# Side-chain replacements in a minibinder against a winged helix-turn-helix regulator

The target was a winged helix-turn-helix transcriptional regulator from *Halonatronomonas betaini*, possibly a single domain of that protein.

Target sequence: MHDKFAYFFKSFSHNSRNKILRLLAENQEMTVDALGKEMQINPSTISRHLNTLKMQGVVQMRVDAPSHYYSINETTIINNFKEFMEFLNFEEVENEIKE

Starting binder sequence: MLSRDERIDAAVEFAKRRRESGGIGSPPFDEFLEILAAILRRRPNPELDRLLDKYVRIAERLQ

Modelled complex:
Amino acid sequence: MHDKFAYFFKSFSHNSRNKILRLLAENQEMTVDALGKEMQINPSTISRHLNTLKMQGVVQMRVDAPSHYYSINETTIINNFKEFMEFLNFEEVENEIKE
Amino acid sequence: MLSRDERIDAAVEFAKRRRESGGIGSPPFDEFLEILAAILRRRPNPELDRLLDKYVRIAERLQ
Repeated sequence: MHDKFAYFFKSFSHNSRNKILRLLAENQEMTVDALGKEMQINPSTISRHLNTLKMQGVVQMRVDAPSHYYSINETTIINNFKEFMEFLNFEEVENEIKE
Repeated sequence: MLSRDERIDAAVEFAKRRRESGGIGSPPFDEFLEILAAILRRRPNPELDRLLDKYVRIAERLQ
């Protein structure tokens, strides 16, 4: 049973990336420069973290040239939580049947 | 009667307590729930509210 949930939840195991995600969730969307100012971290480091999060599917980006705005990919968050809840509900039903 | 924010907080605290006593959950899952809570506080989502309540009920039965 390879747990795809373990891979998804690993997206939330890095302190700096978690802080980026929290800021995006609270502010809807932010640029690299805004995140760098809030976290007092170089923009190049922020950009690298955002690329990792985007590859993991938890962050998305839109272009309003010349600006790049990053936000939480809410569809990914919601869908993975729903799938996890379906997994938990399935285990609940199996435990009741084994009576 | 718990407010919506209190129910969200309770779900996060419940996950933390279960992890500390050897139950389901993990630190990355706790952080995921915090992100979800932030999204829910910004705008209503009845489907997610229902799923969060269900998570607590299932987790209590798995104790």

All structures, and all judgments of whether a replacement strengthened or weakened binding, came from computation rather than measurement.

## Ile24Phe/Arg61Ala

The first candidate, Ile24Phe/Arg61Ala, gave a predicted gain in binding over the starting design. In a binder loop, Ile24 had rested against target Leu88, whereas the new phenylalanine met target Phe84. In the third helix, Arg61 gave up salt bridges to target Glu92 and Glu96, and the alanine lay against target Ile97. A ring plausibly suited the aromatic surface facing the loop, although the pair of replacements had to share the credit. This candidate became the template, the best design so far and the basis for further changes.

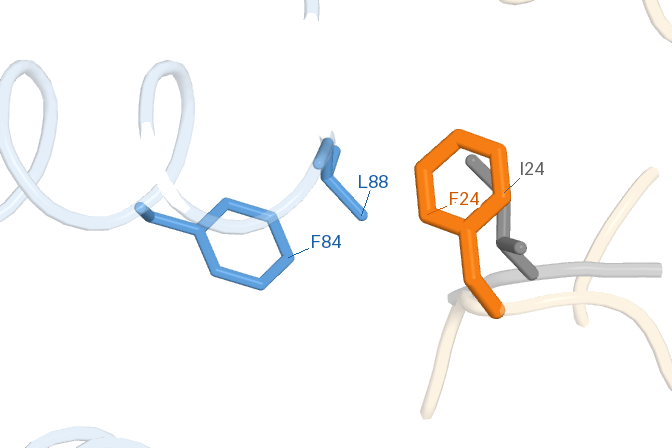
Ile24Phe beside target Phe84 and Leu88, with the old side chain in gray, the new one in orange and target residues in blue. Here and below, any dashes link polar atoms that lie close in one sampled model; the text counts only contacts that most of the models share.

## Lys54Val

Lys54Val was computed to be unfavorable. In the template's third helix, Lys54 lay against target Phe90, while the valine only grazed target Met85. Lysine offers a long hydrocarbon stem as well as a charge, and the short, branched replacement probably lacked its reach. The template was kept.

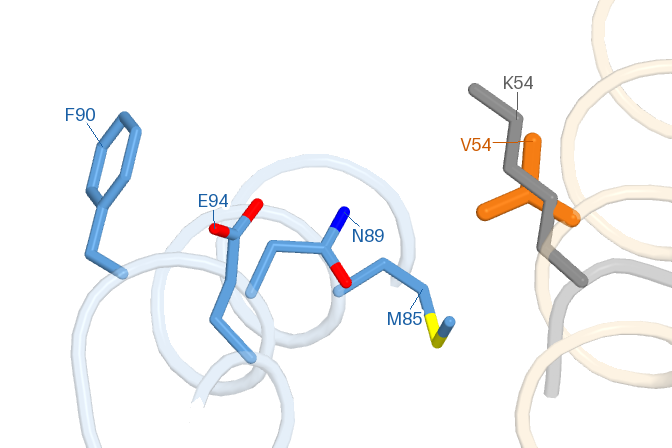
Lys54Val with target Met85, Asn89, Phe90 and Glu94.

## Leu52Glu/Arg57Lys

Leu52Glu/Arg57Lys was predicted to bind worse, and the candidate could not be placed reliably on the target. Both positions lay in the third helix, where Leu52 had only brushed target Phe81 and Arg57 had no consistent partner. Such sparse contacts did not explain the loss. A charge in place of leucine may have disturbed the binder's own core, but this was conjecture. Neither replacement was retained.

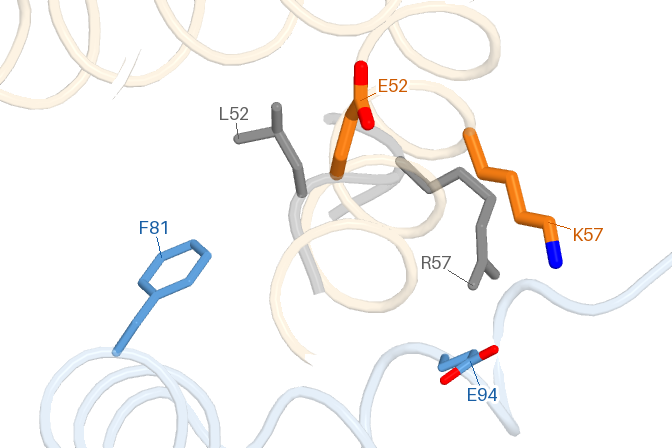
Leu52Glu/Arg57Lys, laid onto the template's pose, with target Phe81 and Glu94.

## Leu48Phe

Leu48Phe brought a predicted loss. Leu48, in the third helix, had touched target Ile78, and the phenylalanine added target Phe81. The binder's first helix also gained contacts with target Met85, Leu88 and Phe90, while binder Glu47 drew away from target Lys82. The contacts offered no clear reason for the result, but showed that more hydrophobic contact need not improve a design. Leu48 stayed.

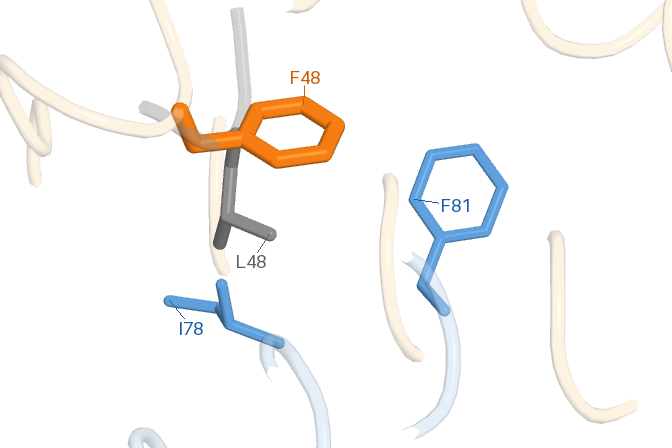
Leu48Phe with target Ile78 and Phe81.

## Leu52Tyr/Lys54Tyr

The candidate Leu52Tyr/Lys54Tyr was computed to be unfavorable, with no dependable binding arrangement. The template's light contact from Leu52 to target Phe81, and that from Lys54 to target Phe90, therefore had no trustworthy counterparts. The bulky rings may have been hard to accommodate in the third helix. Both candidates altering Leu52 had left the placement uncertain, but each carried another replacement, so the cause remained open. The template was unchanged.

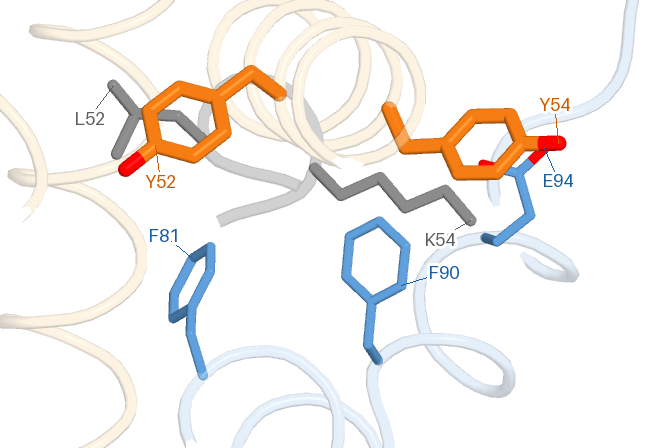
Leu52Tyr/Lys54Tyr with target Phe81, Phe90 and Glu94.

## Phe32Tyr

For Phe32Tyr, the prediction was a loss. Phe32 projected from the binder's second helix into a pocket lined by target Phe8, Phe9, Phe12, Ile77 and Phe81. Tyrosine kept these neighbors and added hydrogen bonds to the backbone of target Ile77 and Phe81. Burying a hydroxyl means stripping away its water, and the new bonds may not have repaid that cost in so snug and nonpolar a site. Phenylalanine was retained.

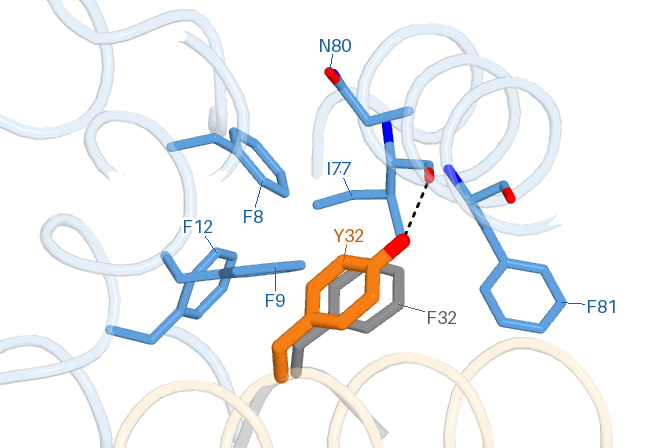
Phe32Tyr among target Phe8, Phe9, Phe12, Ile77, Asn80 and Phe81.

## Glu34Leu

The Glu34Leu candidate was predicted to bind worse. Glu34, in the second helix, lay alongside target Arg22, which the leucine scarcely reached. The replacement also removed a negative charge beside a positive one, a likely disadvantage even though this model of the template showed no salt bridge between them. It was not adopted.

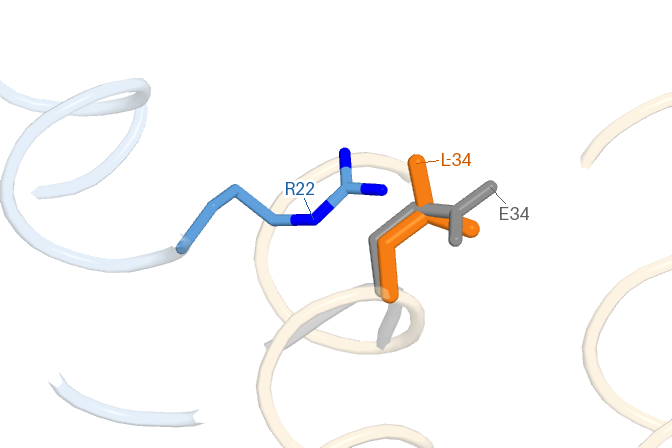
Glu34Leu beside target Arg22.

## Arg43Leu

A predicted loss followed Arg43Leu. From the loop after the second helix, Arg43 had formed a salt bridge with target Glu74. Leucine still touched that residue but could not pair with its charge, which probably accounted for part of the loss. Although hydrogen bonds appeared elsewhere, to target Asn18 and the Glu26 backbone, binder Pro28 left target Phe9 and Phe12, and binder Phe32 left target Ile77. The template kept its arginine.

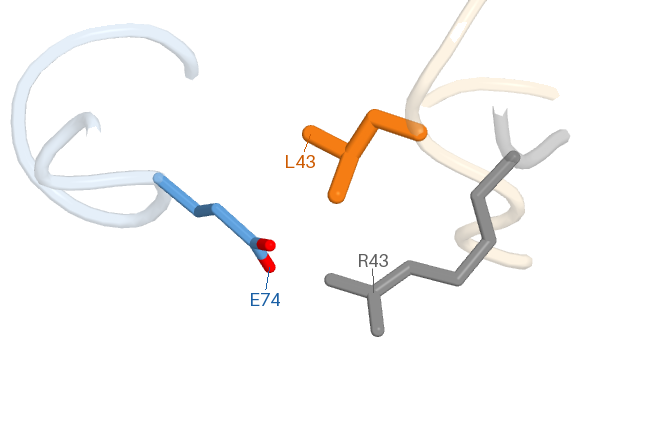
Arg43Leu beside target Glu74.

## Arg19Gly/Pro28Ala/Ala38Ile

Arg19Gly/Pro28Ala/Ala38Ile produced a large predicted gain. In the first helix, Arg19 had lacked a stable partner, and the glycine came marginally into contact with target Phe84 and Leu88. In the second helix, Ala28 kept the proline's contacts with target Phe12 and Ser13 but not Phe9, while Ile38 extended the alanine's contact with target Ala25 to Glu26.

Binder Phe14 and Ala15 also settled against target Met85, and Ala15 against Phe81, although binder Phe32 and Glu47 lost touch with target Ile77 and Lys82, respectively. Removing the arginine may have let the first helix approach, and isoleucine may have filled space at the rim, but no replacement was tested separately. All three entered the new template.

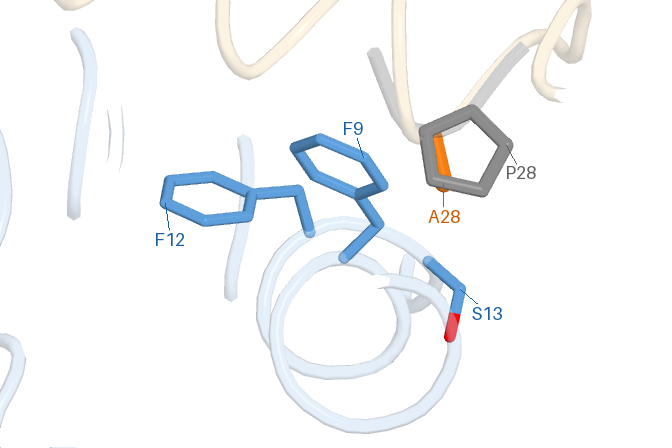
Pro28Ala with target Phe9, Phe12 and Ser13.

## Ala28Tyr/Glu34Trp/Arg57Trp

Ala28Tyr/Glu34Trp/Arg57Trp was computed to be strongly unfavorable. Tyr28 kept target Ser13 but exchanged Phe12 for Phe9 and Lys10. Trp34 lay against target Arg22 without the salt bridge that glutamate made in this template. Trp57 reached target Lys98, where arginine had only skimmed Ile97. Crowding at position 28 and the lost charge pair were both plausible causes, but could not be separated. The candidate was set aside.

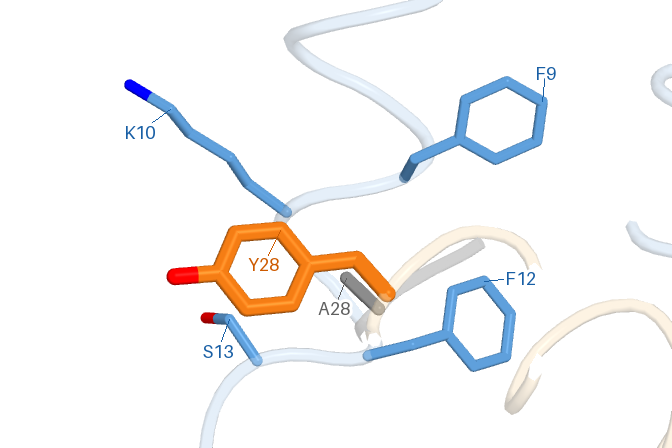
Ala28Tyr with target Phe9, Lys10, Phe12 and Ser13.

## Leu48Arg

With Leu48Arg, the binder was predicted to bind much better. The arginine preserved leucine's contact with target Ile78 and added a salt bridge to target Glu74. Its hydrocarbon stem could apparently stand in for leucine while its tip reached the neighboring acid, a combination unavailable to the phenylalanine tried earlier. Binder Arg42 also shifted its backbone hydrogen bond from target Ala25 to Glu26, and binder Arg18 met target Glu92. This candidate became the template.

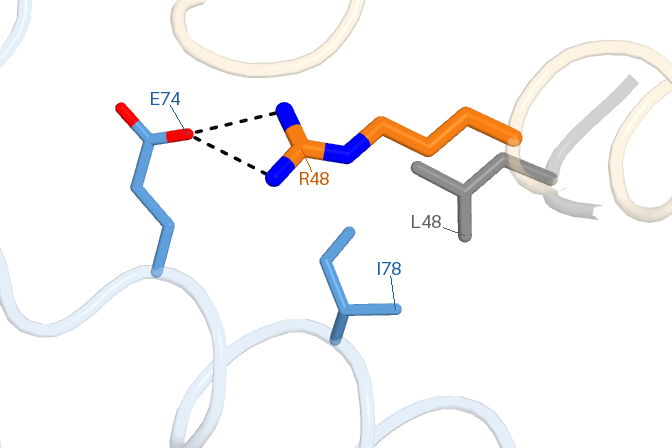
Leu48Arg with target Glu74 and Ile78.

## Phe24Glu

Phe24Glu incurred a large predicted loss. In the current template, the loop's Phe24 nestled among target His2, Phe5, Phe9, Phe84, Phe87 and Leu88. Glutamate retained only His2 and Phe84, forming a hydrogen bond to the histidine. That bond was probably poor compensation for leaving the aromatic cluster and bringing a charge to a nonpolar surface. The replacement was discarded.

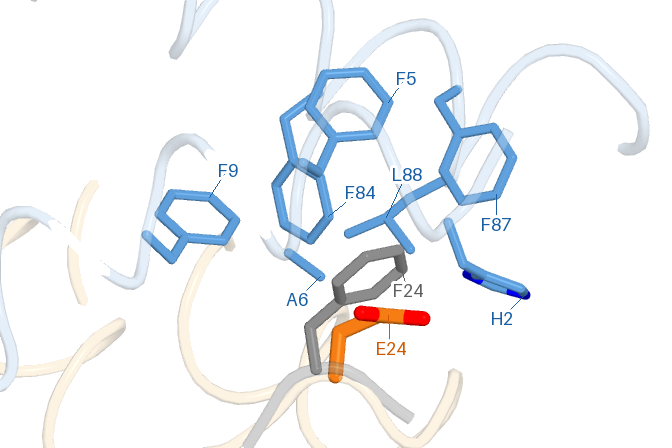
Phe24Glu with target His2, Phe5, Ala6, Phe9, Phe84, Phe87 and Leu88.

## Tyr55Arg

Tyr55Arg was predicted to bind much worse. From the third helix, Tyr55 had covered target Phe81 and Met85, whereas arginine made only a glancing contact with target Phe90. Binder Arg18 also lost contact with target Glu92. Unlike at position 48, arginine neither preserved the hydrophobic contacts nor found an acidic partner, which likely explained the difference. Tyr55 remained.

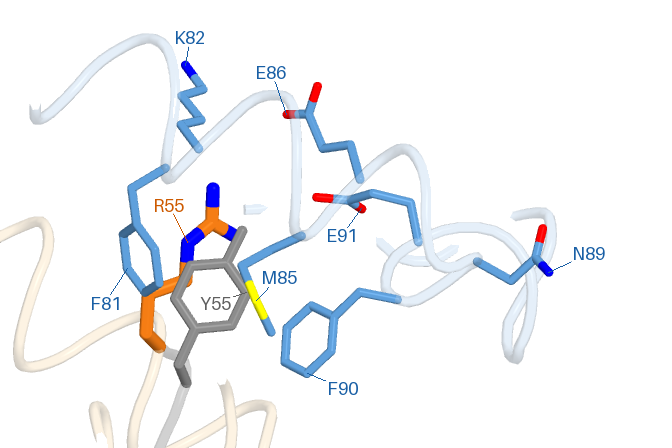
Tyr55Arg with target Phe81, Lys82, Met85, Glu86, Asn89, Phe90 and Glu91.

## Phe24Leu

The computation rated Phe24Leu unfavorable. Of the cluster surrounding the binder's phenylalanine, leucine reached only target Phe84. New interactions elsewhere, including a salt bridge from binder Lys54 to target Glu86, did not make up the difference. The predicted loss was smaller than with glutamate, suggesting that nonpolar character helped here but that the breadth of the ring mattered too. The template was left as it was.

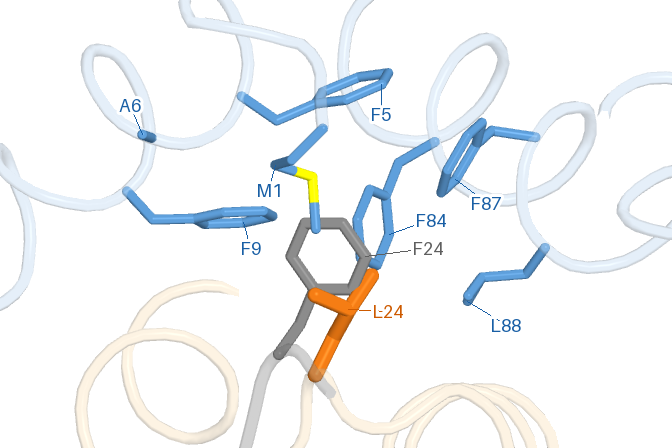
Phe24Leu with target Met1, Phe5, Ala6, Phe9, Phe84, Phe87 and Leu88.

## Phe14Lys/Phe32Trp/Leu62Glu

A large predicted loss accompanied Phe14Lys/Phe32Trp/Leu62Glu. Lys14 still touched target Met85, as the first-helix phenylalanine had. Trp32 remained in the aromatic pocket but traded target Ile77 for Phe84. Near the binder's C-terminus, Glu62 lost leucine's faint contact with target Glu96. Binder Arg42 also slipped from target Glu26 back to Ala25. An oversized ring in the pocket could have shifted the helix, though the charged replacements might equally have contributed. None was carried forward.

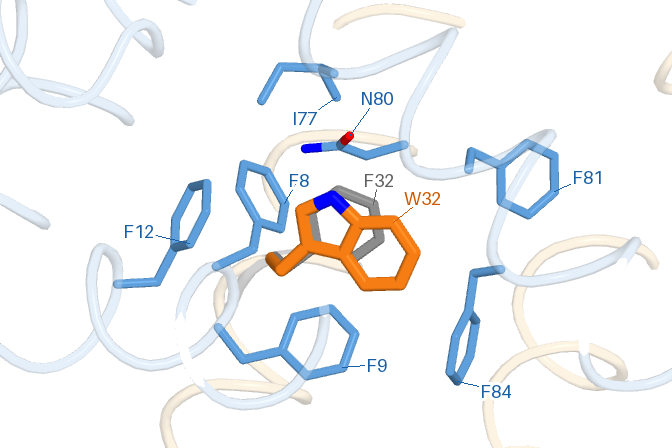
Phe32Trp among target Phe8, Phe9, Phe12, Ile77, Asn80, Phe81 and Phe84.

## Arg42Lys

Arg42Lys was computed to be favorable. At the end of the second helix, arginine had touched target Glu26 and hydrogen-bonded to its backbone. Lysine kept the contact and formed a salt bridge with the side chain instead. Binder Arg43 gained a hydrogen bond to the backbone of target Ala25, and binder Ala15 regained target Phe81. Since the charge was unchanged, the benefit probably came from its better placement. The candidate became the new template.

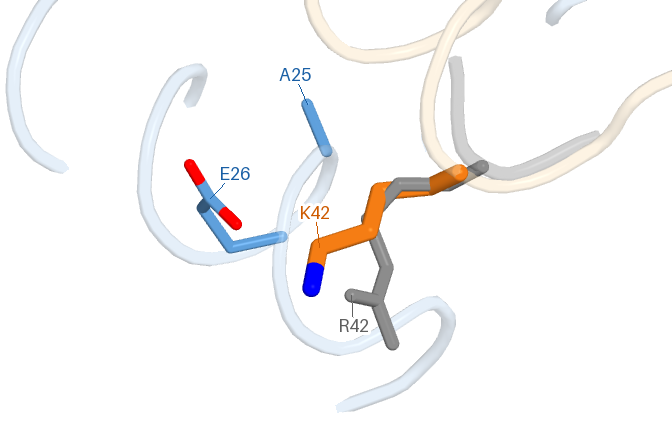
Arg42Lys with target Ala25 and Glu26.

## Glu31Asp/Phe32Leu

Glu31Asp/Phe32Leu came out as strongly unfavorable in the prediction. In the second helix, Asp31 preserved the salt bridge to target Arg22 and gained a hydrogen bond to Asn18, but lost glutamate's contact with Phe12. Leu32 kept target Phe8, Phe9 and Phe12 without reaching Ile77 or Phe81. Binder Phe24 also lost target Phe5 and Phe9. The shorter side chains seemed to leave the center of the interface underfilled, although their separate effects were unknown. Neither was kept.

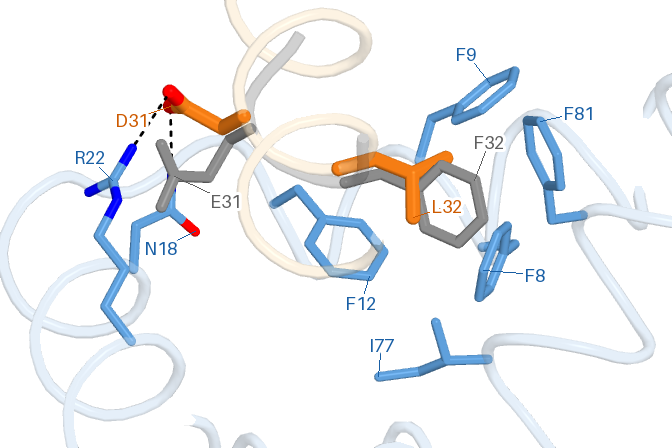
Glu31Asp/Phe32Leu with target Phe8, Phe9, Phe12, Asn18, Arg22, Ile77 and Phe81.

## Arg18Tyr/Glu34Leu

Arg18Tyr/Glu34Leu led to a predicted loss. In the first helix, Tyr18 exchanged arginine's salt bridge to target Glu92 for contacts with Met85, Leu88 and Phe90, including backbone hydrogen bonds to the latter two. Leu34 still touched target Arg22 but offered it no opposite charge. Because Glu34Leu alone had been computed to be unfavorable in an earlier template, the tyrosine could not be assigned the blame. The template stood.

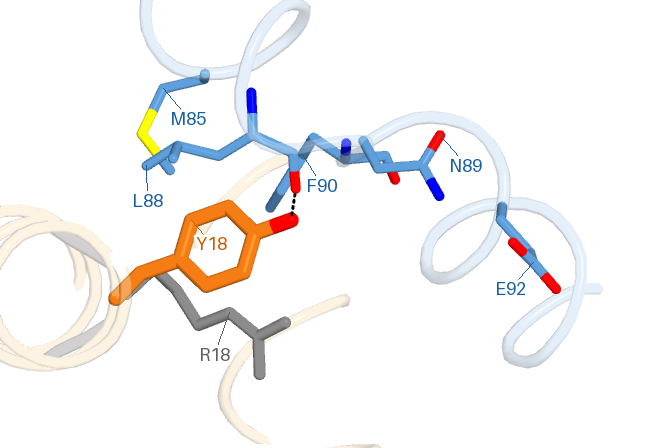
Arg18Tyr with target Met85, Leu88, Asn89, Phe90 and Glu92.

## Phe24Gln/Arg48Lys

The Phe24Gln/Arg48Lys candidate was predicted to bind worse. Gln24 retained only target Phe84 from the aromatic cluster. Lys48 reproduced arginine's salt bridge to target Glu74 and its contact with Ile78, although binder Arg43 lost its close contact with Glu74. The other replacements of Phe24 made the missing ring the likelier cause, but lysine at position 48 was never tested alone. The candidate was not adopted.

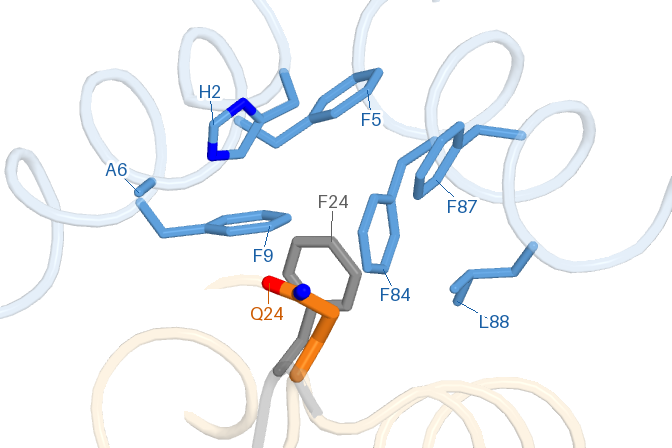
Phe24Gln with target His2, Phe5, Ala6, Phe9, Phe84, Phe87 and Leu88.

## The final design and the target's preferences

The best design overall was the Arg42Lys candidate, which combined Arg19Gly/Ile24Phe/Pro28Ala/Ala38Ile/Arg42Lys/Leu48Arg/Arg61Ala. It was predicted to bind much better than the starting design, and its interface was modelled with confidence.

Final binder sequence: MLSRDERIDAAVEFAKRRGESGGFGSPAFDEFLEILAIILRKRPNPERDRLLDKYVRIAEALQ

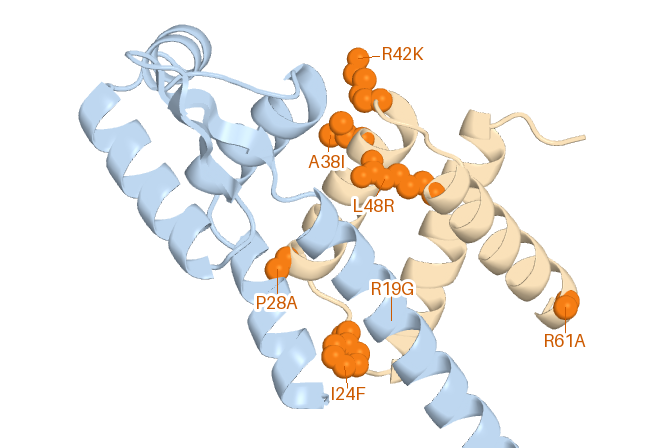
The whole final complex, with the target in pale blue, the binder in pale orange and the side chains that differ from the start as orange spheres.

The predictions favored well-fitted aromatic side chains against the target's phenylalanine-rich face. These were binder Phe32 in the pocket formed by target Phe8, Phe9, Phe12, Ile77 and Phe81, binder Phe24 in the cluster around target Phe84, and binder Tyr55 over target Phe81 and Met85. Binder Phe29, Ile35, Leu36, Ile39 and Leu51 completed this nonpolar surface but were never varied. Small residues at binder positions 19 and 28 and isoleucine at 38 were favored as a group.

At the rim, the predictions favored complementary charges on side chains long enough to reach their partners. Binder Arg43 and Arg48 paired with target Glu74, binder Lys42 paired with target Glu26, and binder Glu31 and Glu34 faced target Arg22.

The changes to avoid, on these predictions, were removing the ring at binder position 24 or 55, adding a hydroxyl at 32, shortening Lys54 to valine, and substituting hydrophobic residues for the charges at 34 or 43. Resizing the ring at 32 and altering Leu52 also looked risky, though both were tested only in combinations. Extra contacts or hydrogen bonds alone did not ensure a predicted gain.